User: The target is a PqqD family protein from Ignavibacteriota.

Target sequence: MSTFFIPENLAVSDSGFLFLPNTGETFSLNEMGRVIFRMLQQKRSEEEIIAEICSEYQVDRSIVSRDVDDFVSQLKNYSLIKVA

Starting nanobody, numbered sequentially along the chain: QVQLQESGGGLVMTGGSLRLSCAVSGRTSGIYAMAWFRQAPGKEREFVSGMVLSDGRTYSADSVKDRFTISRDKTKNTVYLQMNSLKPEDTAVYYCAAVRNAPLVLMGDEEEYDYWGQGTQVTVSS

Predicted structure:
């Protein structure tokens, strides 16, 4: 399946702010957003991310799948990740 | 279920200061971030300054970042905007806004914000 990568121009802080220098846009990530984003930084696939969250948090897979898909779609829309 | 009420606007001379307040009431436990926006006559509403409530991180628009400060009083459930060194260009209706918890929030995009106050007028004269 698809592999994602983080654009070189994206600034990321430990506190969860993302900054795009080209647009001046600043994004915040909540706790779950930071967890997912770190797995994307580790080159994990969407399917791997869903499985890890289901295992770690004991949440229904259909809910996790939808939420991860929505989050990844938002990241792609804002160019915070790219498809390899 | 969340209500926001701004106060503290008014008429002030160039170089002066004002502090705006945003009182938050209702079901506030699900609010992730709050921000100030402003709308000058004939212009689109624009982001001024915002805060992530859980950890206090702040972000301000470049045009105001060295003059305006967002802060919070947790005991009063109130967010403030301290505006110093005011200029005529700061004349606008200032709005308080709040966004529900979400994994990713574009801090300066008004479409992200679910709840809005009615606004308070700030007028900066020469």
């Amino acid at each position: 399946m698809s592999t994602f990568f983080i654009p070189e121009n994206l600034a990321v802080s430990d506190s969860g702010f993302l900054f795009l220098p080209n647009t001046g846009e600043t994004f915040s990530l909540n706790e779950m957003g930071r967890v997912i984003f770190r797995m994307l930084q580790q080159k994990r696939s969407e399917e791997e991310i869903i499985a890890e969250i289901c295992s770690e948090y004991q949440v229904d897979r259909s809910i996790v799948s939808r939420d991860v898909d929505d989050f990844v779609s938002q990241l792609k829309n804002y160019s915070l990740i790219k498809v390899a | 279920q969340v209500q926001l009420q701004e106060s503290g606007g008014g008429l002030v001379m160039t170089g002066g200061s004002l502090r705006l307040s945003c009182a938050v009431s209702g079901r506030t436990s699900g609010i992730y971030a709050m921000a100030w926006f402003r709308q000058a006559p004939g212009k689109e509403r624009e982001f001024v300054s915002g805060m992530v409530l859980s950890d206090g991180r702040t972000y301000s628009a470049d045009s105001v970042k060295d003059r305006f400060t967002i802060s919070r009083d947790k005991t009063k459930n109130t967010v403030y905007l301290q505006m110093n060194s005011l200029k005529p260009e700061d004349t606008a209706v200032y709005y308080c806004a709040a966004v529900r918890n979400a994994p990713l929030v574009l801090m300066g995009d008004e479409e992200e914000y679910d709840y809005w106050g009615q606004g308070t007028q700030v007028t900066v004269s020469s």

Advisor: All structures and binding effects here are computed estimates, untested by experiment.

User: The binder's L104, in CDR3, nestles among the target's F27, L29, F71, Q74, L75, Y78 and L80. Would L104F likely compromise the binder's hold?

Advisor: Yes, the predicted hold is far weaker, and the binder cannot be placed reliably. This mostly hydrophobic pocket may suit a branched leucine better than a larger, rigid ring.

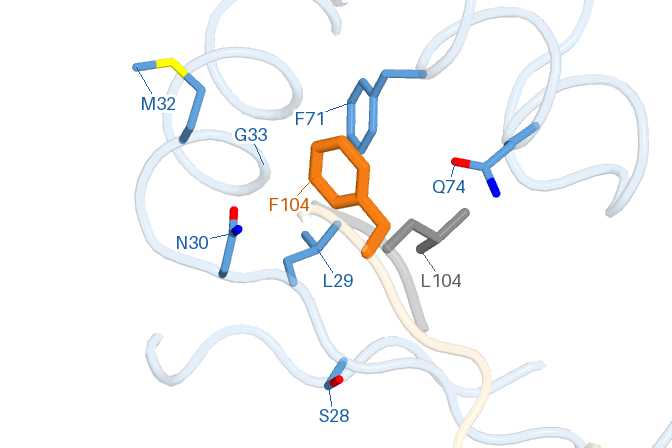
L104F overlaid on the earlier pose near target L29, F71 and Q74, with the old side chain gray, the new one orange and target residues blue. Here and below, any dashes link polar atoms that lie close in one sampled model; the discussion ignores those that don't recur across predictions.

User: D109, also in CDR3, only grazes the target's Y78. How does D109K compare with the running best in affinity?

Advisor: It matches it closely in the prediction and is not kept. Lysine makes no lasting target contact, so this position probably lies too far out for a charge reversal to matter.

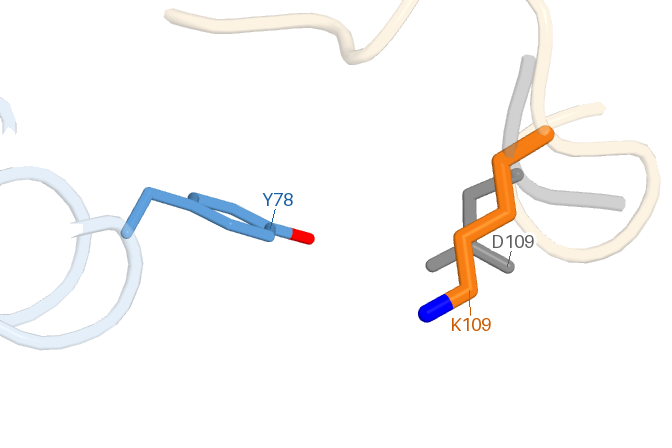
D109K beside target Y78.

User: Y59, in CDR2, hydrogen-bonds to the backbone of target G24 and rests against T26. Claim: Y59Q is a better binder than the running best. Agree or disagree?

Advisor: Disagree; it is predicted to bind worse. Its placement is uncertain, but flexible glutamine may fit this edge of the site less well than tyrosine.

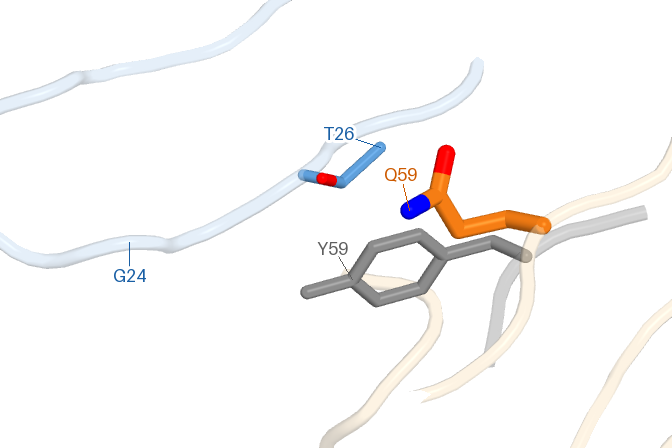
Y59Q with target G24 and T26.

User: N101, in CDR3, hydrogen-bonds to the target's N30. Does N101T reduce affinity?

Advisor: Yes, predicted affinity decreases, and no dependable binding mode emerges. Threonine is polar, but its hydroxyl may sit too close to the backbone to reach N30.

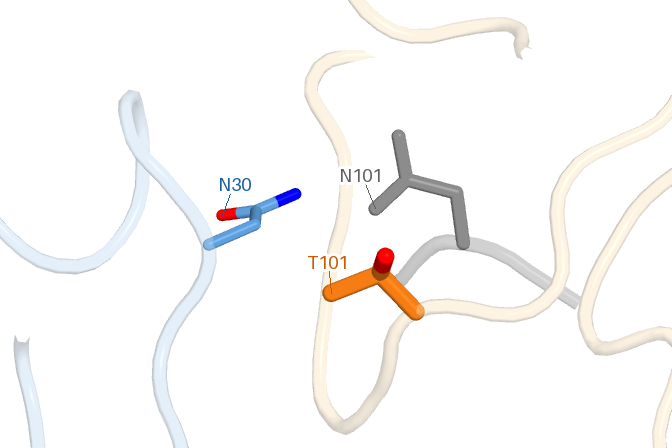
N101T next to target N30.

User: Should N101I, at that same contact with target N30, be considered a downgrade?

Advisor: Yes, a predicted downgrade, again with uncertain geometry. Isoleucine's side chain cannot hydrogen-bond and, like threonine's, branches next to the backbone. Either feature could hurt here.

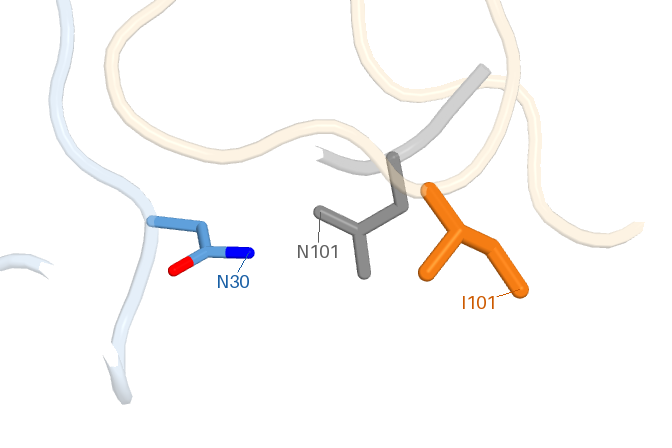
N101I overlaid on the earlier pose at target N30.

User: V105, in CDR3, forms a backbone-to-backbone hydrogen bond with target S28. Would V105W likely compromise the hold?

Advisor: Yes, severely, according to the prediction, which settles on no clear arrangement. Valine favors the extended shape that pairs with a target strand, while bulky tryptophan may crowd that pairing.

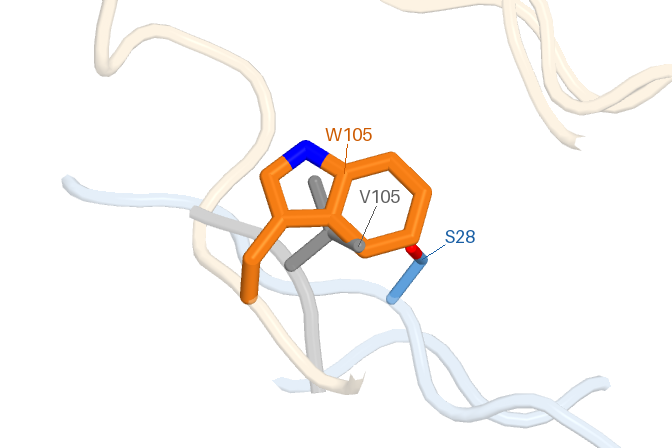
V105W overlaid on the earlier pose at target S28.

User: L106, in CDR3, lies against the target's E25, F27 and Y78. How does L106E compare with the running best?

Advisor: Its predicted affinity falls short. The new contacts are unclear, but glutamate would put a charge against two aromatic rings and near the negative E25, a plausible penalty.

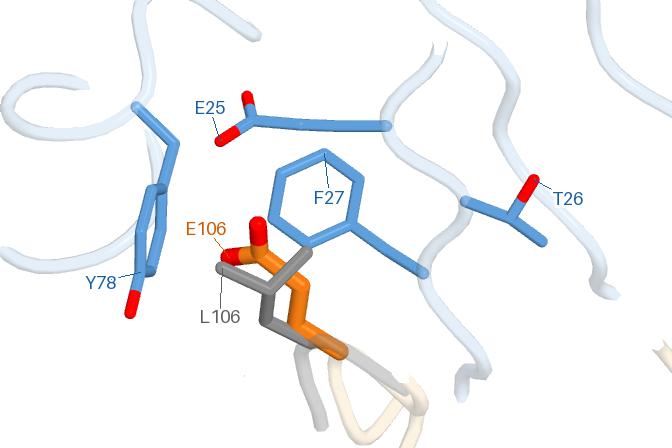
L106E overlaid on the earlier pose near target E25, F27 and Y78.

User: Y32, in CDR1, touches target S28 and N30 and hydrogen-bonds to S28 and the L29 backbone. Claim: Y32R binds better. Agree or disagree?

Advisor: Disagree; modeled binding is far worse, with no trustworthy placement. Arginine can donate hydrogen bonds, but its long, charged chain may not settle where a ring does.

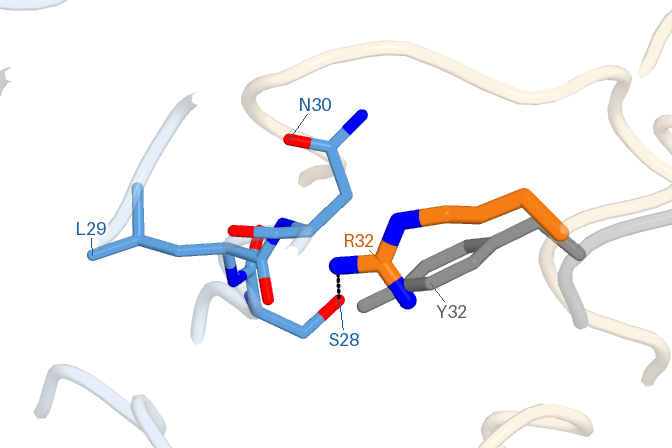
Y32R with target S28, L29 and N30.

User: Back to the binder's L104, in the pocket around target F27 and F71. Does L104Y reduce affinity?

Advisor: Yes, predicted affinity drops sharply, and the complex is poorly defined. Tyrosine probably shares phenylalanine's shape problem and adds a hydroxyl that is costly to bury.

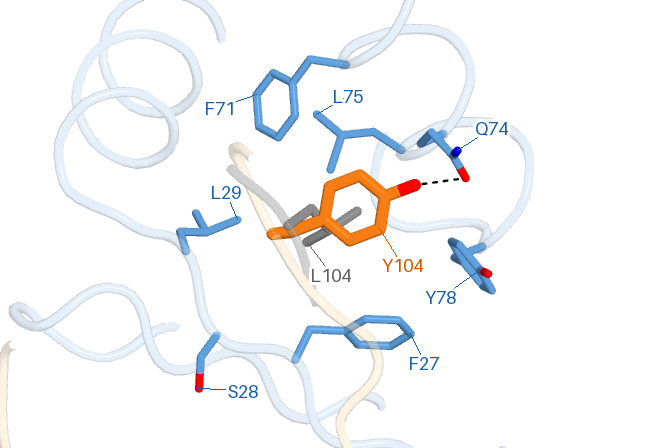
L104Y among target F27, L29, F71 and Y78.

User: The binder's Y32 still contacts target S28, L29 and N30. Should Y32H be considered a downgrade?

Advisor: No, it is a predicted upgrade and becomes the running best. Histidine keeps the S28 hydrogen bond and lies against all three residues, though the bond to the L29 backbone goes. A smaller polar ring may fit this spot more comfortably.

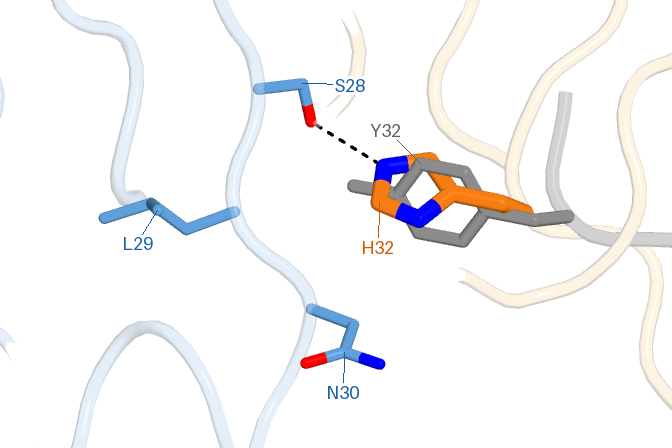
Y32H with target S28, L29 and N30.

User: With Y32H in place, R57 in CDR2 hydrogen-bonds to target S15 and leans on S15 and F17. Would R57A likely compromise the hold?

Advisor: Unlikely; the predicted hold stays about the same, so the replacement is not kept. Alanine touches only F17, and the binder's H32 loses contact with target L29. The S15 bond apparently contributes little overall.

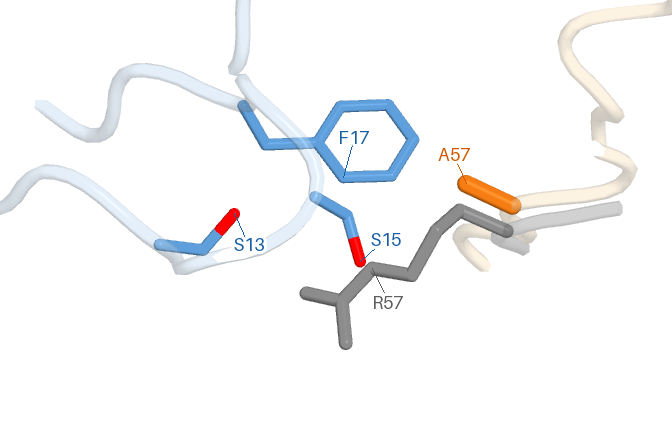
R57A near target S15 and F17.

User: The binder's V105 pairs its backbone with target S28. How does V105F compare with the running best?

Advisor: It falls far short in predicted affinity. The backbone bond survives, while the binder's H32 loses its contact with target L29. That hardly explains so large a drop, but together with tryptophan it suggests that big rings fit poorly here.

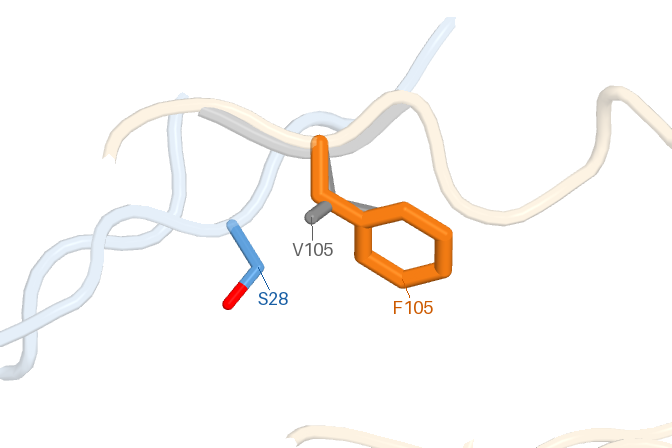
V105F beside target S28.

User: The binder's N101 hydrogen-bonds to target N30. Claim: N101D binds better than the running best. Agree or disagree?

Advisor: Agree, it is predicted to bind better, and it joins Y32H in the running best. The N30 bond remains. Unlike threonine and isoleucine, aspartate preserves asparagine's shape, and its charged oxygens may accept that bond more strongly.

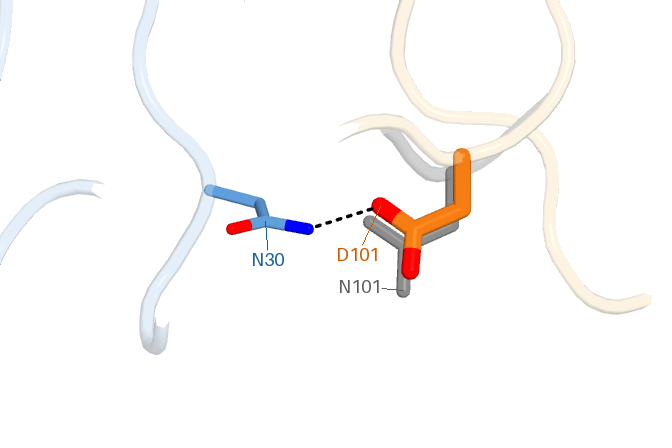
N101D next to target N30.

User: The binder's L104 occupies the same pocket, including target L75 and L80. Does L104Y reduce affinity on this new background?

Advisor: Yes, computed affinity falls steeply. Tyrosine touches F27, L29, F71, Q74 and Y78 but misses L75 and L80, and the binder's M107 loses contact with target F27. The ring seems unable to seat as leucine does.

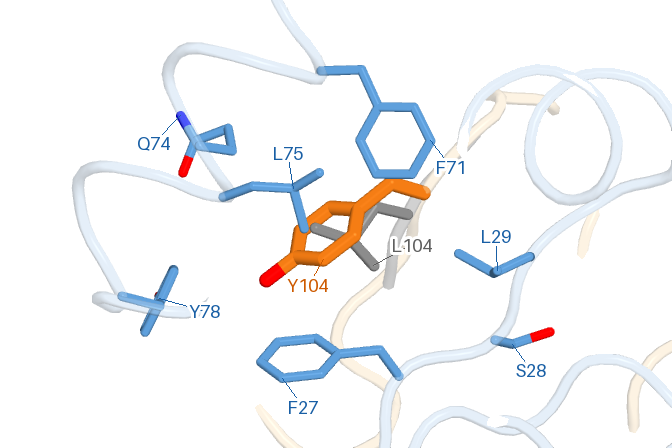
L104Y among target F27, L29, L75 and Y78.

User: Should L104F, replacing that same pocket leucine, now be considered a downgrade?

Advisor: Yes, a large predicted downgrade. Phenylalanine reaches all of leucine's partners, yet the binder's M107 again comes away from target F27. Touching the same residues need not mean fitting well, and the ring may displace the neighboring loop.

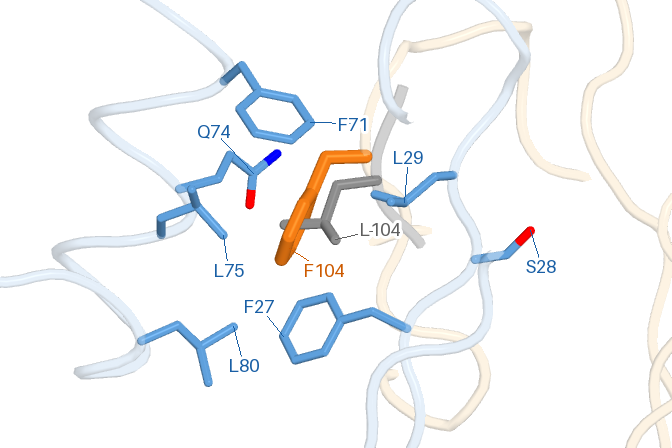
L104F among target F27, F71, L75 and L80.

User: Would L104H likely compromise the hold that this leucine has on target F27, L29, F71 and their neighbors?

Advisor: Yes, the predicted hold is much weaker, and the binder's position is unresolved. Even this smaller ring fares badly, probably because it is both flat and polar in a greasy pocket.

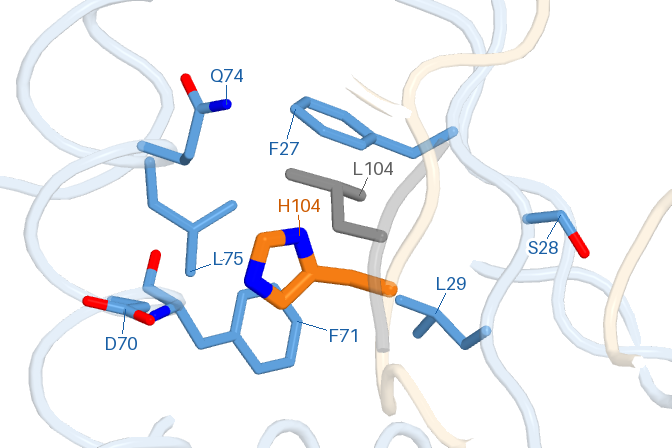
L104H among target F27, L29, F71 and L75.

User: The binder's Y59 now both touches and hydrogen-bonds to target T26. How does Y59D compare with the running best?

Advisor: It comes out about level in predicted affinity, so tyrosine stays. Aspartate touches T26 without the hydrogen bond. The binder's R57 also loses packing against target S15, and its D101 loses the bond to target N30. The contacts do not explain why this is tolerated when glutamine, on the starting background, is not.

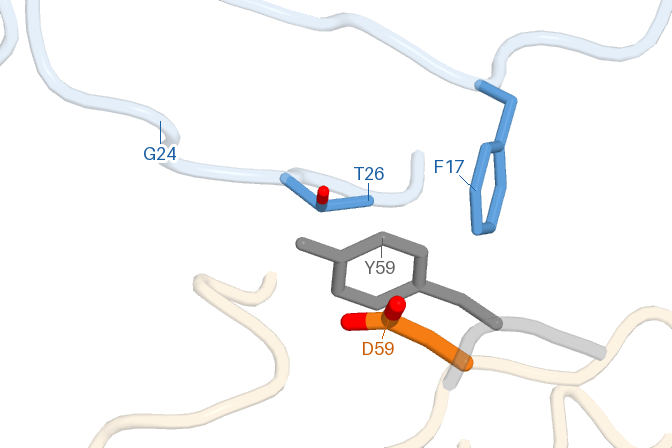
Y59D near target F17, G24 and T26.

User: The binder's R57 still bonds to target S15 and rests on S15 and F17. Claim: with N101D present, R57A binds better. Agree or disagree?

Advisor: Agree, modeled binding improves, and the replacement is kept. Alanine again touches only F17. Removing a positive charge may help, since R57 lies near the target's R34 in the starting model. The contacts do not show why the gain appears only alongside N101D.

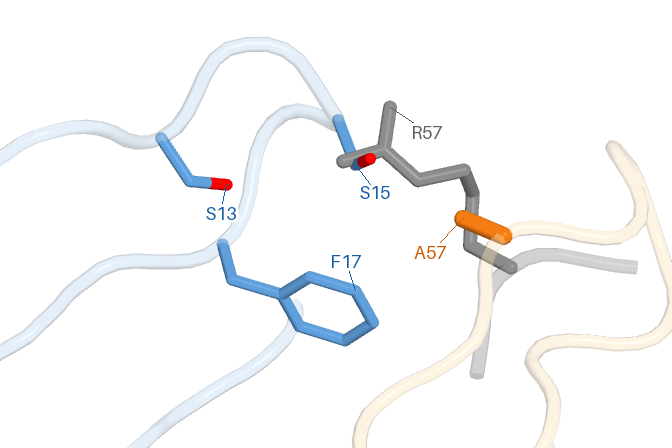
R57A near target S15 and F17.

User: Which design is best overall?

Advisor: The one carrying Y32H, R57A and N101D. It is predicted to bind far better than the start, with a confidently modeled interface.

Final sequence: QVQLQESGGGLVMTGGSLRLSCAVSGRTSGIHAMAWFRQAPGKEREFVSGMVLSDGATYSADSVKDRFTISRDKTKNTVYLQMNSLKPEDTAVYYCAAVRDAPLVLMGDEEEYDYWGQGTQVTVSS

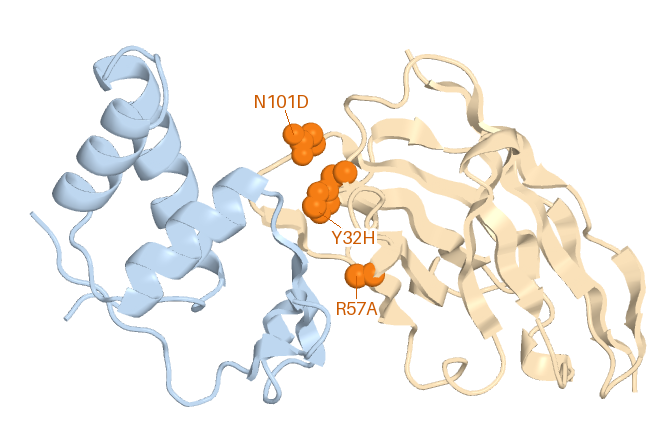
The final complex, with the target pale blue, the binder pale orange and the side chains that differ from the start as orange spheres.

User: What does this target want from a binder?

Advisor: The predictions favor a CDR3 that runs along the target's strand, with the backbones of binder M107, V105 and P103 bonding to target T26, S28 and N30. Leucine at binder position 104 fills the hydrophobic pocket around target F27, L29, F71 and L75, and L106 covers target F27 and Y78.

Around that core, they favor a compact valine at binder position 105, aspartate at 101 for target N30, and a small polar ring at 32 for target S28. Alanine suffices at 57 against target F17, at least alongside D101. Position 59 accepts tyrosine or aspartate, and 109 seems indifferent to charge.

They argue against rings at 104, bulky aromatics at 105, glutamate at 106, threonine or isoleucine at 101, arginine at 32 and glutamine at 59.